Designing a minibinder against an Actinomycetota transcriptional regulator

The surface that this binder covers on its target, a transcriptional regulator from Actinomycetota, consists of beta strands, neighbouring loops and one face of a helix. The strands present both nonpolar and polar side chains, while the helix carries acidic residues beside a hydrophobic patch.

Target sequence, possibly a single domain of the protein: MKTYTVRAEWDTTGWWVVTVPDIRGAITQSRRLDQVAGDVAEVIELMTGETPGSYEIDLQWSVPVPAGAKAHEARDLRAEAEAADERAAAATGEAVRALFAEGFTYRDIGAMIGVSYQRAQQLAPGKARRAQSWGPVRKARRKVS

The binder is a helical protein of 63 residues that meets this surface with its second and third helices.

Starting binder sequence: MEFYKYLSKSEKKILKSFLFEAKKFKNNPTILKRIIKQYKEYLKFPSKEELRYIIEEAIKKAQ

Backbone model:
Amino acid sequence: MKTYTVRAEWDTTGWWVVTVPDIRGAITQSRRLDQVAGDVAEVIELMTGETPGSYEIDLQWSVPVPAGAKAHEARDLRAEAEAADERAAAATGEAVRALFAEGFTYRDIGAMIGVSYQRAQQLAPGKARRAQSWGPVRKARRKVS
Amino acid sequence: MEFYKYLSKSEKKILKSFLFEAKKFKNNPTILKRIIKQYKEYLKFPSKEELRYIIEEAIKKAQ
Repeated sequence: MKTYTVRAEWDTTGWWVVTVPDIRGAITQSRRLDQVAGDVAEVIELMTGETPGSYEIDLQWSVPVPAGAKAHEARDLRAEAEAADERAAAATGEAVRALFAEGFTYRDIGAMIGVSYQRAQQLAPGKARRAQSWGPVRKARRKVS
Repeated sequence: MEFYKYLSKSEKKILKSFLFEAKKFKNNPTILKRIIKQYKEYLKFPSKEELRYIIEEAIKKAQ
């Protein structure tokens, strides 16, 4: 699936000027950023014959005012935070499964990683029923032979 | 439309896109002036004056 960079530049006329760098002469105007994908799709189809849904769009917008830099910074920081959250969730799941396989209780696993034991159980639901575990003696679960 | 035969296949598509956008914005003179300037960056022919004339003729025929 190909991806087109789509540039949207705010103009003083109150419109976004929309271009597609990889398609020479593909230009249109949009009133709002949320209209750009639909508006540019008309021009992409006219120029290349490709229909909506056969490609992805990477929208890159800009404005000629300093506030734009603040908006870009905020967007970039939010994207970084989202990516970090995804990495942390993946690392947490991997650690829970590895520690559970070693016989640690969900309460100790949660304390080790910094999540609740309920969260640790959620990450390994098929393994939540291990009858044997490491940790403090649990007389109610312990069978005397 | 003597210049049309001198346009490459790519330039003919660009001109087609120009006409499409001009018709879309036929009631917005400020945007039409911008469209002429924008598309002239990609076309050796025709001149800006000729592009304006083409728009004016296309708008008359659409009315």

Every structure and outcome here is computed, so each is a plausible estimate and none is a measurement. Each trial makes substitutions in the working design, the highest-ranked binder up to that point, and is compared with it.

Trial 1. What do Lys13Ile and Ser17Asn do in the binder's second helix? Lys13 rests against target Met47 and hydrogen-bonds to its backbone, while Ser17 only grazes target Gly25, Ile27, Val43, Leu46 and Met47. Result: The variant ranks higher and becomes the working design. Ile13 still touches Met47, and Asn17 hydrogen-bonds to the backbone of Gly25 and Ile27 while contacting Val43, Leu46 and Met47. The longer amide plausibly reaches backbone groups that serine cannot, though neither substitution is tested alone.

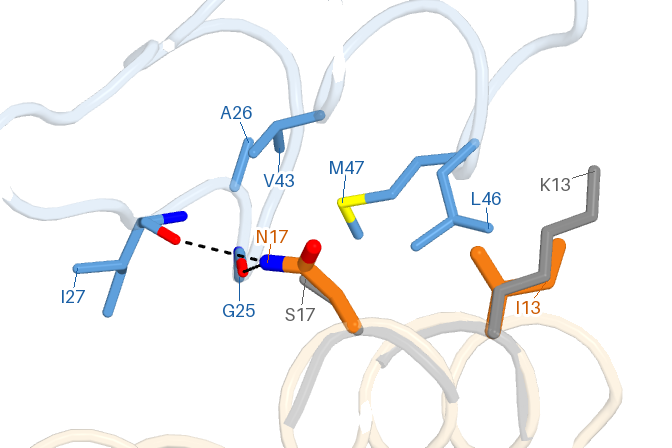
Ser17Asn and Lys13Ile, with old side chains in gray, new ones in orange and target residues, including Gly25, Ile27 and Met47, in blue. In every panel, a dashed line is a polar contact in that particular model; the text counts only contacts that most of the models share.

Trial 2. How does the binder respond to Ile14Phe with Tyr39Phe? Ile14 lies against target Arg24 and Gly25, and Tyr39 touches target Gly25 and Ile27, hydrogen-bonding to their backbone. Result: Predicted binding is far weaker, and the binder cannot be placed reliably. Crowding at position 14 or loss of the tyrosine hydroxyl could be responsible.

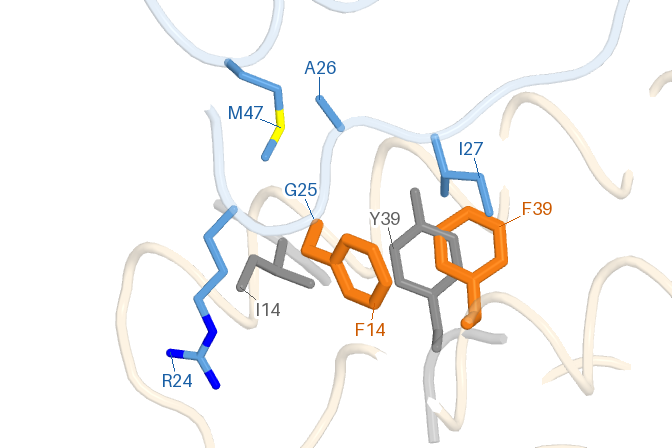
Ile14Phe and Tyr39Phe beside target Arg24, Gly25, Ile27 and Met47.

Trial 3. What follows from Tyr42Val in the third helix? Tyr42 lies over target Arg24, Gly25 and Ile27, and its backbone hydrogen-bonds to Arg24. Result: The rank is about the same, and the working design keeps tyrosine. Val42 retains the backbone bond but touches only Arg24, and binder Asn17 loses contact with target Leu46. The ring appears to add little, perhaps because the hydrogen bond comes from the main chain.

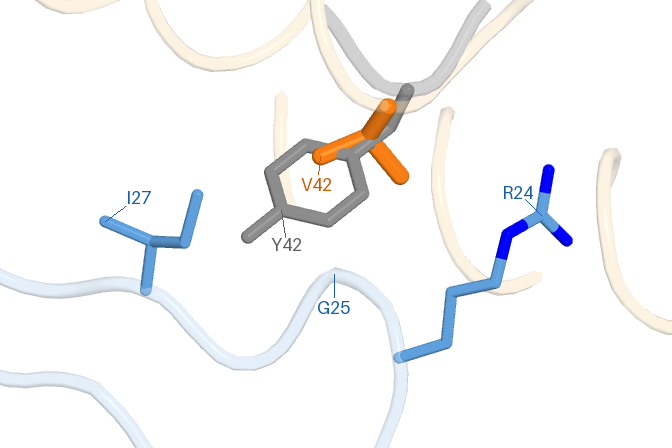
Tyr42Val with target Arg24, Gly25 and Ile27.

Trial 4. What happens when Lys24Met and Arg34Ile make charged positions nonpolar? Lys24 forms a salt bridge with target Asp39 and a hydrogen bond with target Thr28. Arg34 pairs with target Asp11, touches target Val17 and hydrogen-bonds to target Thr13 and Gln29. Result: The variant ranks far lower, with no dependable model of the complex. The target's acidic groups probably favor positive partners, although the share of each substitution is unknown.

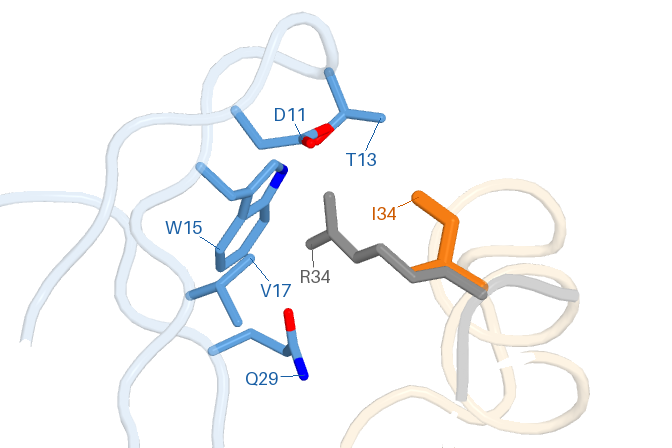
Arg34Ile, overlaid on the earlier design's pose, near target Asp11, Thr13, Val17 and Gln29.

Trial 5. Where do Ile14Ser and Phe20Trp take the design? Ile14 covers target Arg24 and Gly25, and Phe20 leans on Glu42 and Leu46 of the target helix. Result: Predicted binding is much weaker, and the binder's placement is uncertain. Serine may give up useful nonpolar surface, or tryptophan may be too broad to sit against the helix.

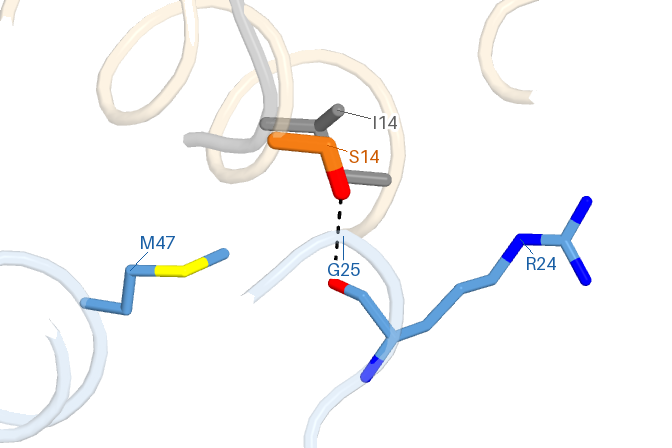
Ile14Ser near target Arg24, Gly25 and Met47.

Trial 6. What is the effect of Glu21Gln with Glu56Asp? Glu21, in the second helix, touches and hydrogen-bonds to target Thr28, while Glu56, in the fourth, has no lasting target contact. Result: The pair ranks higher, and both substitutions are carried forward. Gln21 keeps the same contacts, Asp56 stays off the interface, and binder Asn17 loses touch with target Leu46. These contacts do not explain the gain, though removing a negative charge near the target's acidic helix might help.

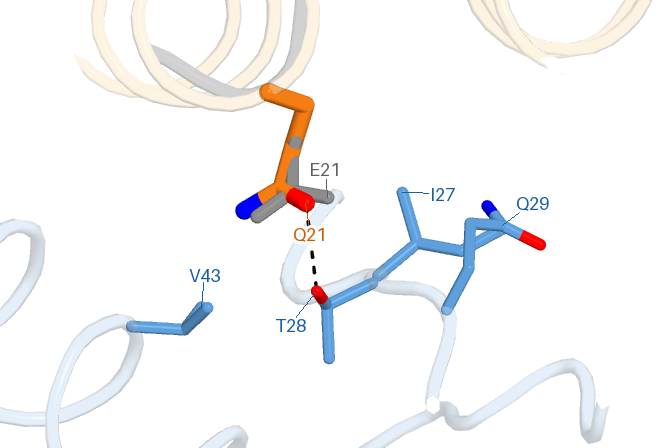
Glu21Gln among target Ile27, Thr28, Gln29 and Val43.

Trial 7. How does a larger ring fare in Tyr42Trp? Tyr42 now touches target Arg24 and Gly25, with its backbone bonded to Arg24. Result: Predicted binding is weaker. Trp42 keeps those interactions and also reaches target Ile27, so the contacts offer no clear cause. Touching more of the target does not by itself raise the rank.

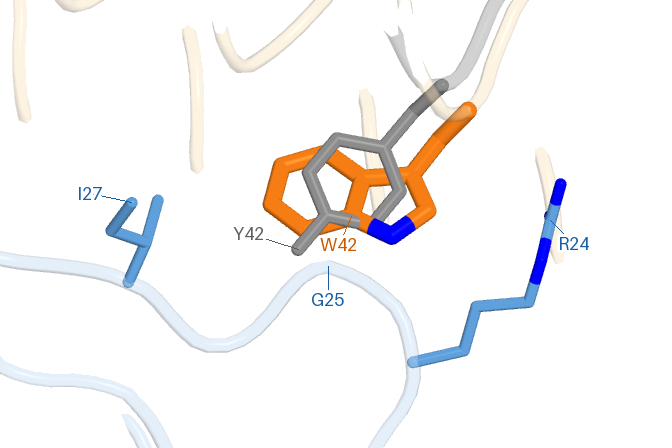
Tyr42Trp beside target Arg24, Gly25 and Ile27.

Trial 8. What does a shorter polar side chain do in Gln21Ser? Gln21 sits against target Thr28 and hydrogen-bonds to it. Result: This variant ranks far lower. Ser21 bonds to the backbone of target Ile27 instead, and binder Tyr42 loses its backbone bond to target Arg24. Because the substitution comes alone, it suggests that position 21 needs enough length to engage Thr28.

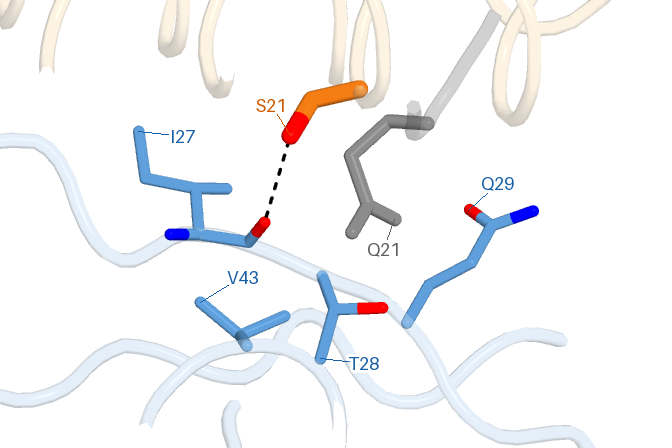
Gln21Ser with target Ile27, Thr28, Gln29 and Val43.

Trial 9. What comes of combining Gln21Val and Gln38Trp? Gln21 bonds to target Thr28, while Gln38, in the third helix, touches target Ile27 and hydrogen-bonds to target Gln29. Result: Binding is predicted to be far weaker. Val21 still touches Thr28 and Trp38 meets target Val17 and Ile27, but neither keeps its hydrogen bond, and binder Tyr42 no longer rests against target Arg24. Nonpolar contact may be a poor replacement for polar pairing here.

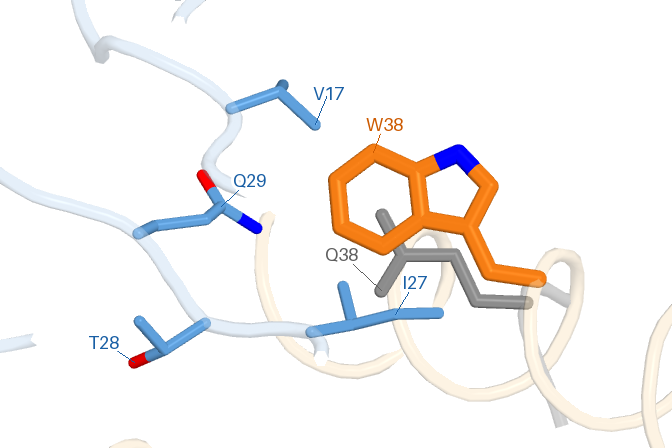
Gln38Trp near target Val17, Ile27, Thr28 and Gln29.

Trial 10. How does Gln38His behave on its own? Gln38 contacts target Ile27 and hydrogen-bonds to target Gln29. Result: The rank is essentially unchanged, and glutamine stays. His38 keeps the Ile27 contact without the hydrogen bond, so that bond seems dispensable. The drop in trial 9 more likely reflects valine at position 21 or the bulk of tryptophan at 38.

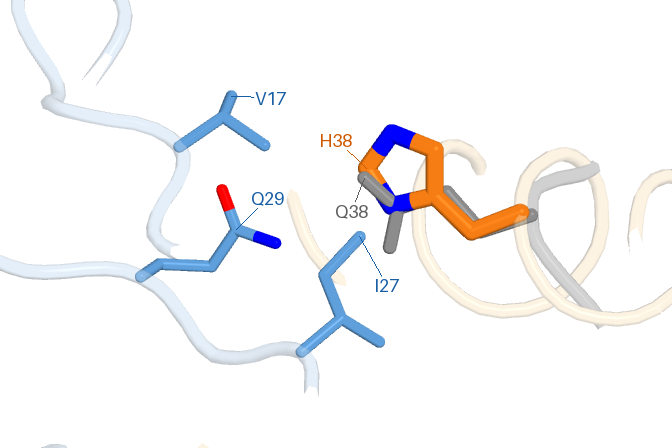
Gln38His beside target Val17, Ile27 and Gln29.

Trial 11. What if Ile14Gln adds an amide while Gln21Met removes one? Ile14 lies on target Arg24 and Gly25, and Gln21 bonds to target Thr28. Result: The design ranks much lower, and no trustworthy bound arrangement emerges. Methionine has length but cannot reproduce an amide's hydrogen bonding, and position 14 may prefer a nonpolar group. Either could account for the fall.

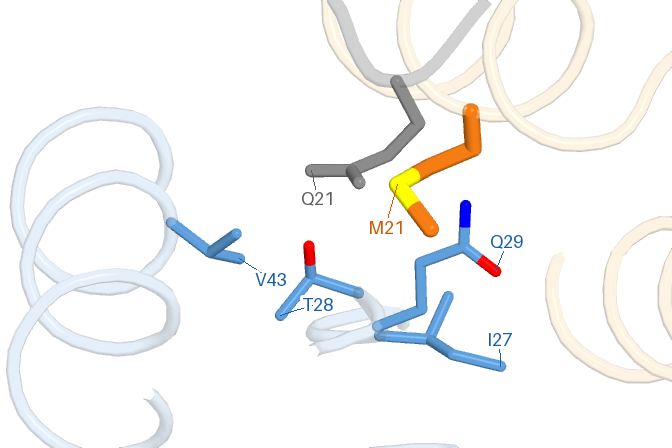
Gln21Met among target Ile27, Thr28, Gln29 and Val43.

Trial 12. What does Asn28Trp do in the loop between the binder's second and third helices? Asn28 just brushes target Trp15. Result: Predicted binding is far weaker. Trp28 finds no steady partner and the binder shifts. Binder Ile31 leaves Trp15, and binder Arg34 loses its hydrogen bonds to target Thr13 and Gln29. The large ring may disturb the turn that positions the third helix.

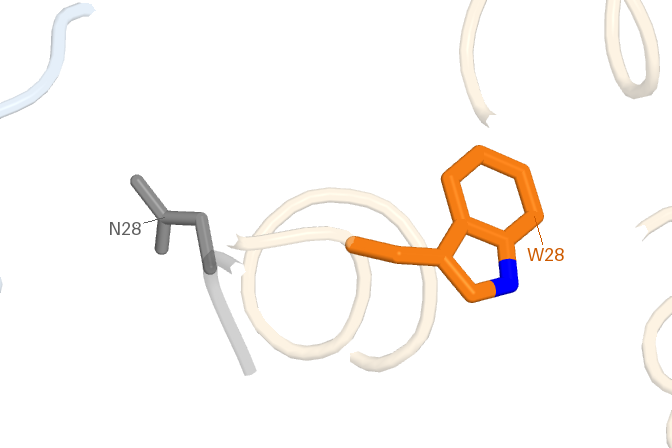
Asn28Trp, with the old binder overlaid on the new pose and no target residue near enough to draw.

Trial 13. How do Ile31Gly and Tyr42Trp act together? Ile31, in the third helix, nestles against target Trp15 and Gln29, while Tyr42 meets target Arg24 and Gly25. Result: The combination ranks far lower. The binder moves, leaving Gly31 skimming target Asp11 and Val17, while Trp42 adds target Ile27. Binder Gln21, Phe25 and Asn28 gain contacts, but binder Ile13 and Lys16 leave the target helix, and binder Asn17 loses its bond to Gly25. Glycine probably removes packing and loosens its helix, although Tyr42Trp already lowers the rank alone.

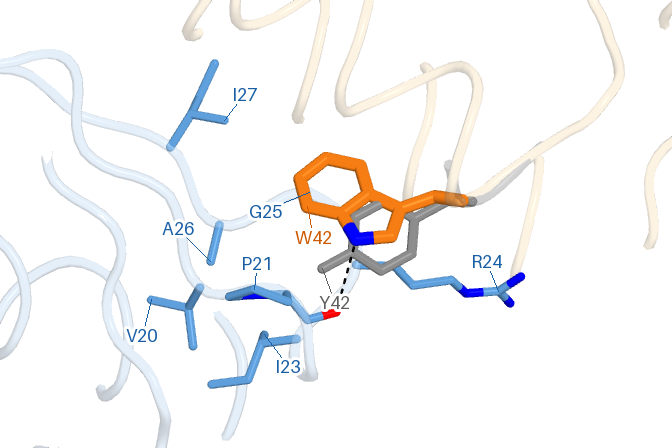
Tyr42Trp, with the old binder overlaid on the new pose, near target Ile23, Arg24, Gly25 and Ile27.

Trial 14. What do the tyrosines of Ile31Tyr and Leu43Tyr bring? Ile31 contacts target Trp15 and Gln29, and Leu43, in a binder loop, lightly touches target Arg24. Result: Much weaker binding is predicted. Tyr31 keeps Gln29 but loses Trp15, Tyr43 makes no stable contact, and binder Gln38 loses its bond to Gln29. A rigid ring may fit poorly beside Trp15, though position 43 could also contribute.

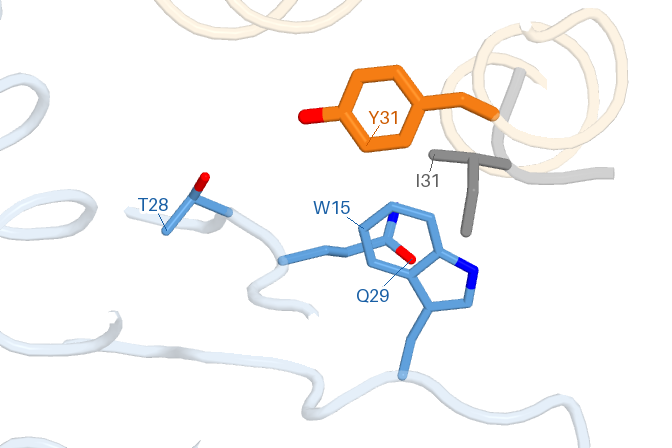
Ile31Tyr with target Trp15, Thr28 and Gln29.

Trial 15. What changes when Ile13Thr and Phe25Lys make the second helix more polar? Ile13 touches target Met47, and Phe25 lies against target Trp15 and Gln29. Result: Predicted binding holds roughly level, and neither substitution is kept. Both new residues preserve those contacts, Lys25 adds hydrogen bonds to target Thr28 and Gln29, and binder Ile35 reaches Gln29. However, binder Lys24 loses its salt bridge to target Asp39, and binder Arg34 its bonds to target Thr13 and Gln29. Gains and losses may cancel.

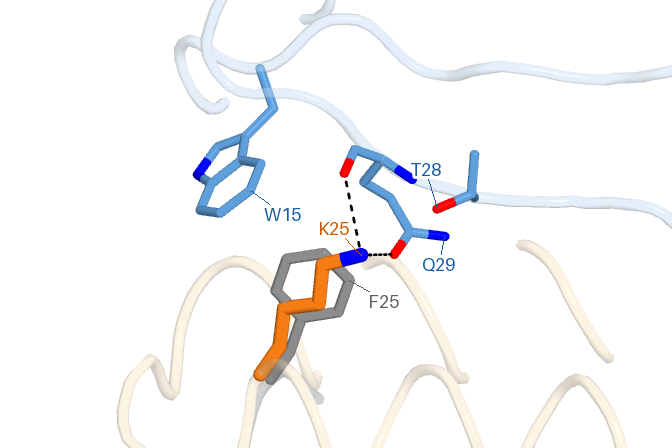
Phe25Lys beside target Trp15, Thr28 and Gln29.

Trial 16. How do Phe18Tyr and Phe25Leu affect the same helix? Phe18 rests on target Ile27, and Phe25 on target Trp15 and Gln29. Result: The variant ranks far lower and has no reliable position on the target. The new hydroxyl may be buried without a partner, or branched leucine may fit worse than phenylalanine or lysine. Given trial 15, losing the ring at position 25 seems an insufficient explanation.

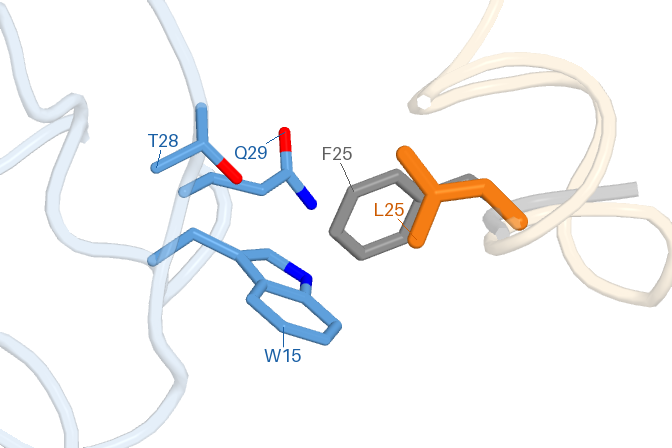
Phe25Leu near target Trp15, Thr28 and Gln29.

Trial 17. What does an unbranched side chain do in Ile31Met? Ile31 sits against target Trp15 and Gln29. Result: Predicted binding is stronger, and Met31 joins the working design. It touches the same residues, so the contacts alone do not show why. Flexible methionine may mould more closely to the Trp15 ring, which would fit the loss of that contact with glycine and tyrosine.

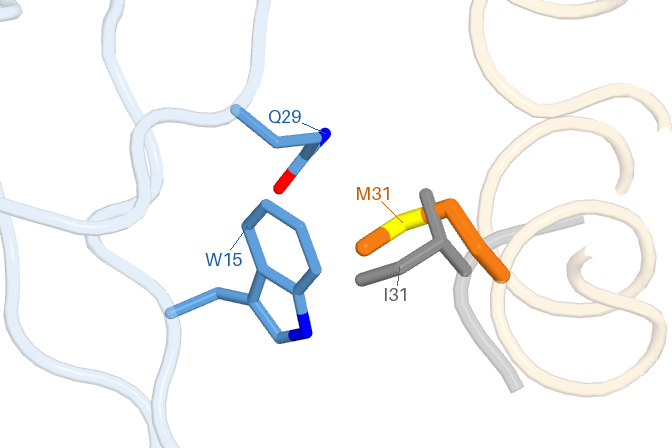
Ile31Met with target Trp15 and Gln29.

Trial 18. What results from shortening acidic side chains with Glu2Asp and Glu11Asp? Neither Glu2, in the first helix, nor Glu11, in the second, consistently touches the target. Result: The pair ranks lower. Binder Asp2 stays off the interface, while binder Asp11 forms a salt bridge with target Arg24. Binder Tyr39 gains a bond to the backbone of target Gly25 and contact with target Ile27, which binder Phe18 loses. That loss, or aspartate's lower tendency to form helices, may outweigh the additions.

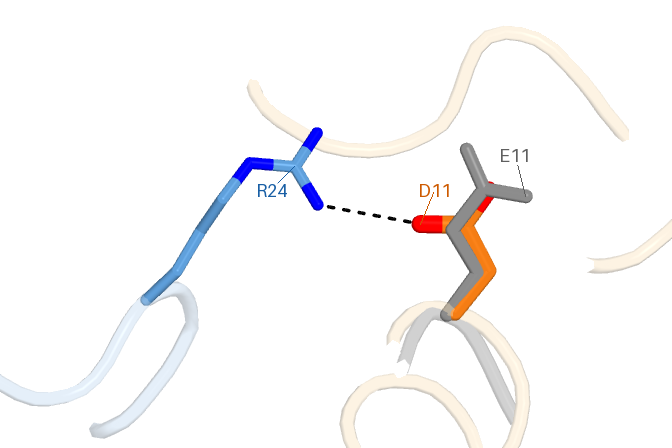
Glu11Asp beside target Arg24.

The best design overall comes from trial 17 and carries Lys13Ile, Ser17Asn, Glu21Gln, Ile31Met and Glu56Asp. It ranks far higher than the start, and its interface is predicted with confidence.

Final binder sequence: MEFYKYLSKSEKIILKNFLFQAKKFKNNPTMLKRIIKQYKEYLKFPSKEELRYIIDEAIKKAQ

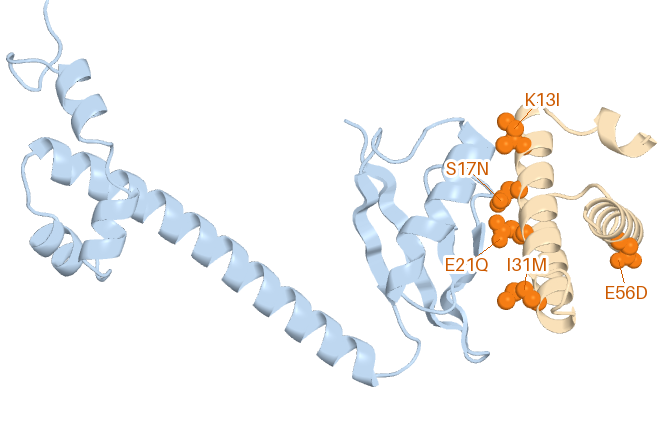
The whole final complex, with the target in pale blue, the binder in pale orange and side chains that differ from the start as orange spheres.

Against this target, the predictions favor neutral amides at the centre of the interface. Binder Asn17 bonds to the backbone of target Gly25 and Ile27, and binder Gln21 reaches target Thr28 and the Ile27 backbone. Positive side chains appear to suit the flanks, where binder Lys24 pairs with target Asp39 and Glu42, and binder Arg34 with target Asp11.

Around these, the predictions favor nonpolar side chains of fitting shape, most clearly a flexible methionine at binder position 31 against target Trp15. Binder Ile14 and Phe18 cover target Arg24, Gly25 and Ile27, while binder Ile13, Lys16 and Phe20 line the target helix, although no trial isolates these positions. There seems to be room for threonine at binder position 13 together with lysine at 25, for histidine at 38 and for valine at 42.

The predictions disfavor serine at binder position 21 and tryptophan at 28 or 42. With less certainty, since the substitutions come in pairs, they also argue against replacing Ile14, making position 21 nonpolar, removing the charges at 24 and 34 together, or putting glycine or tyrosine at 31.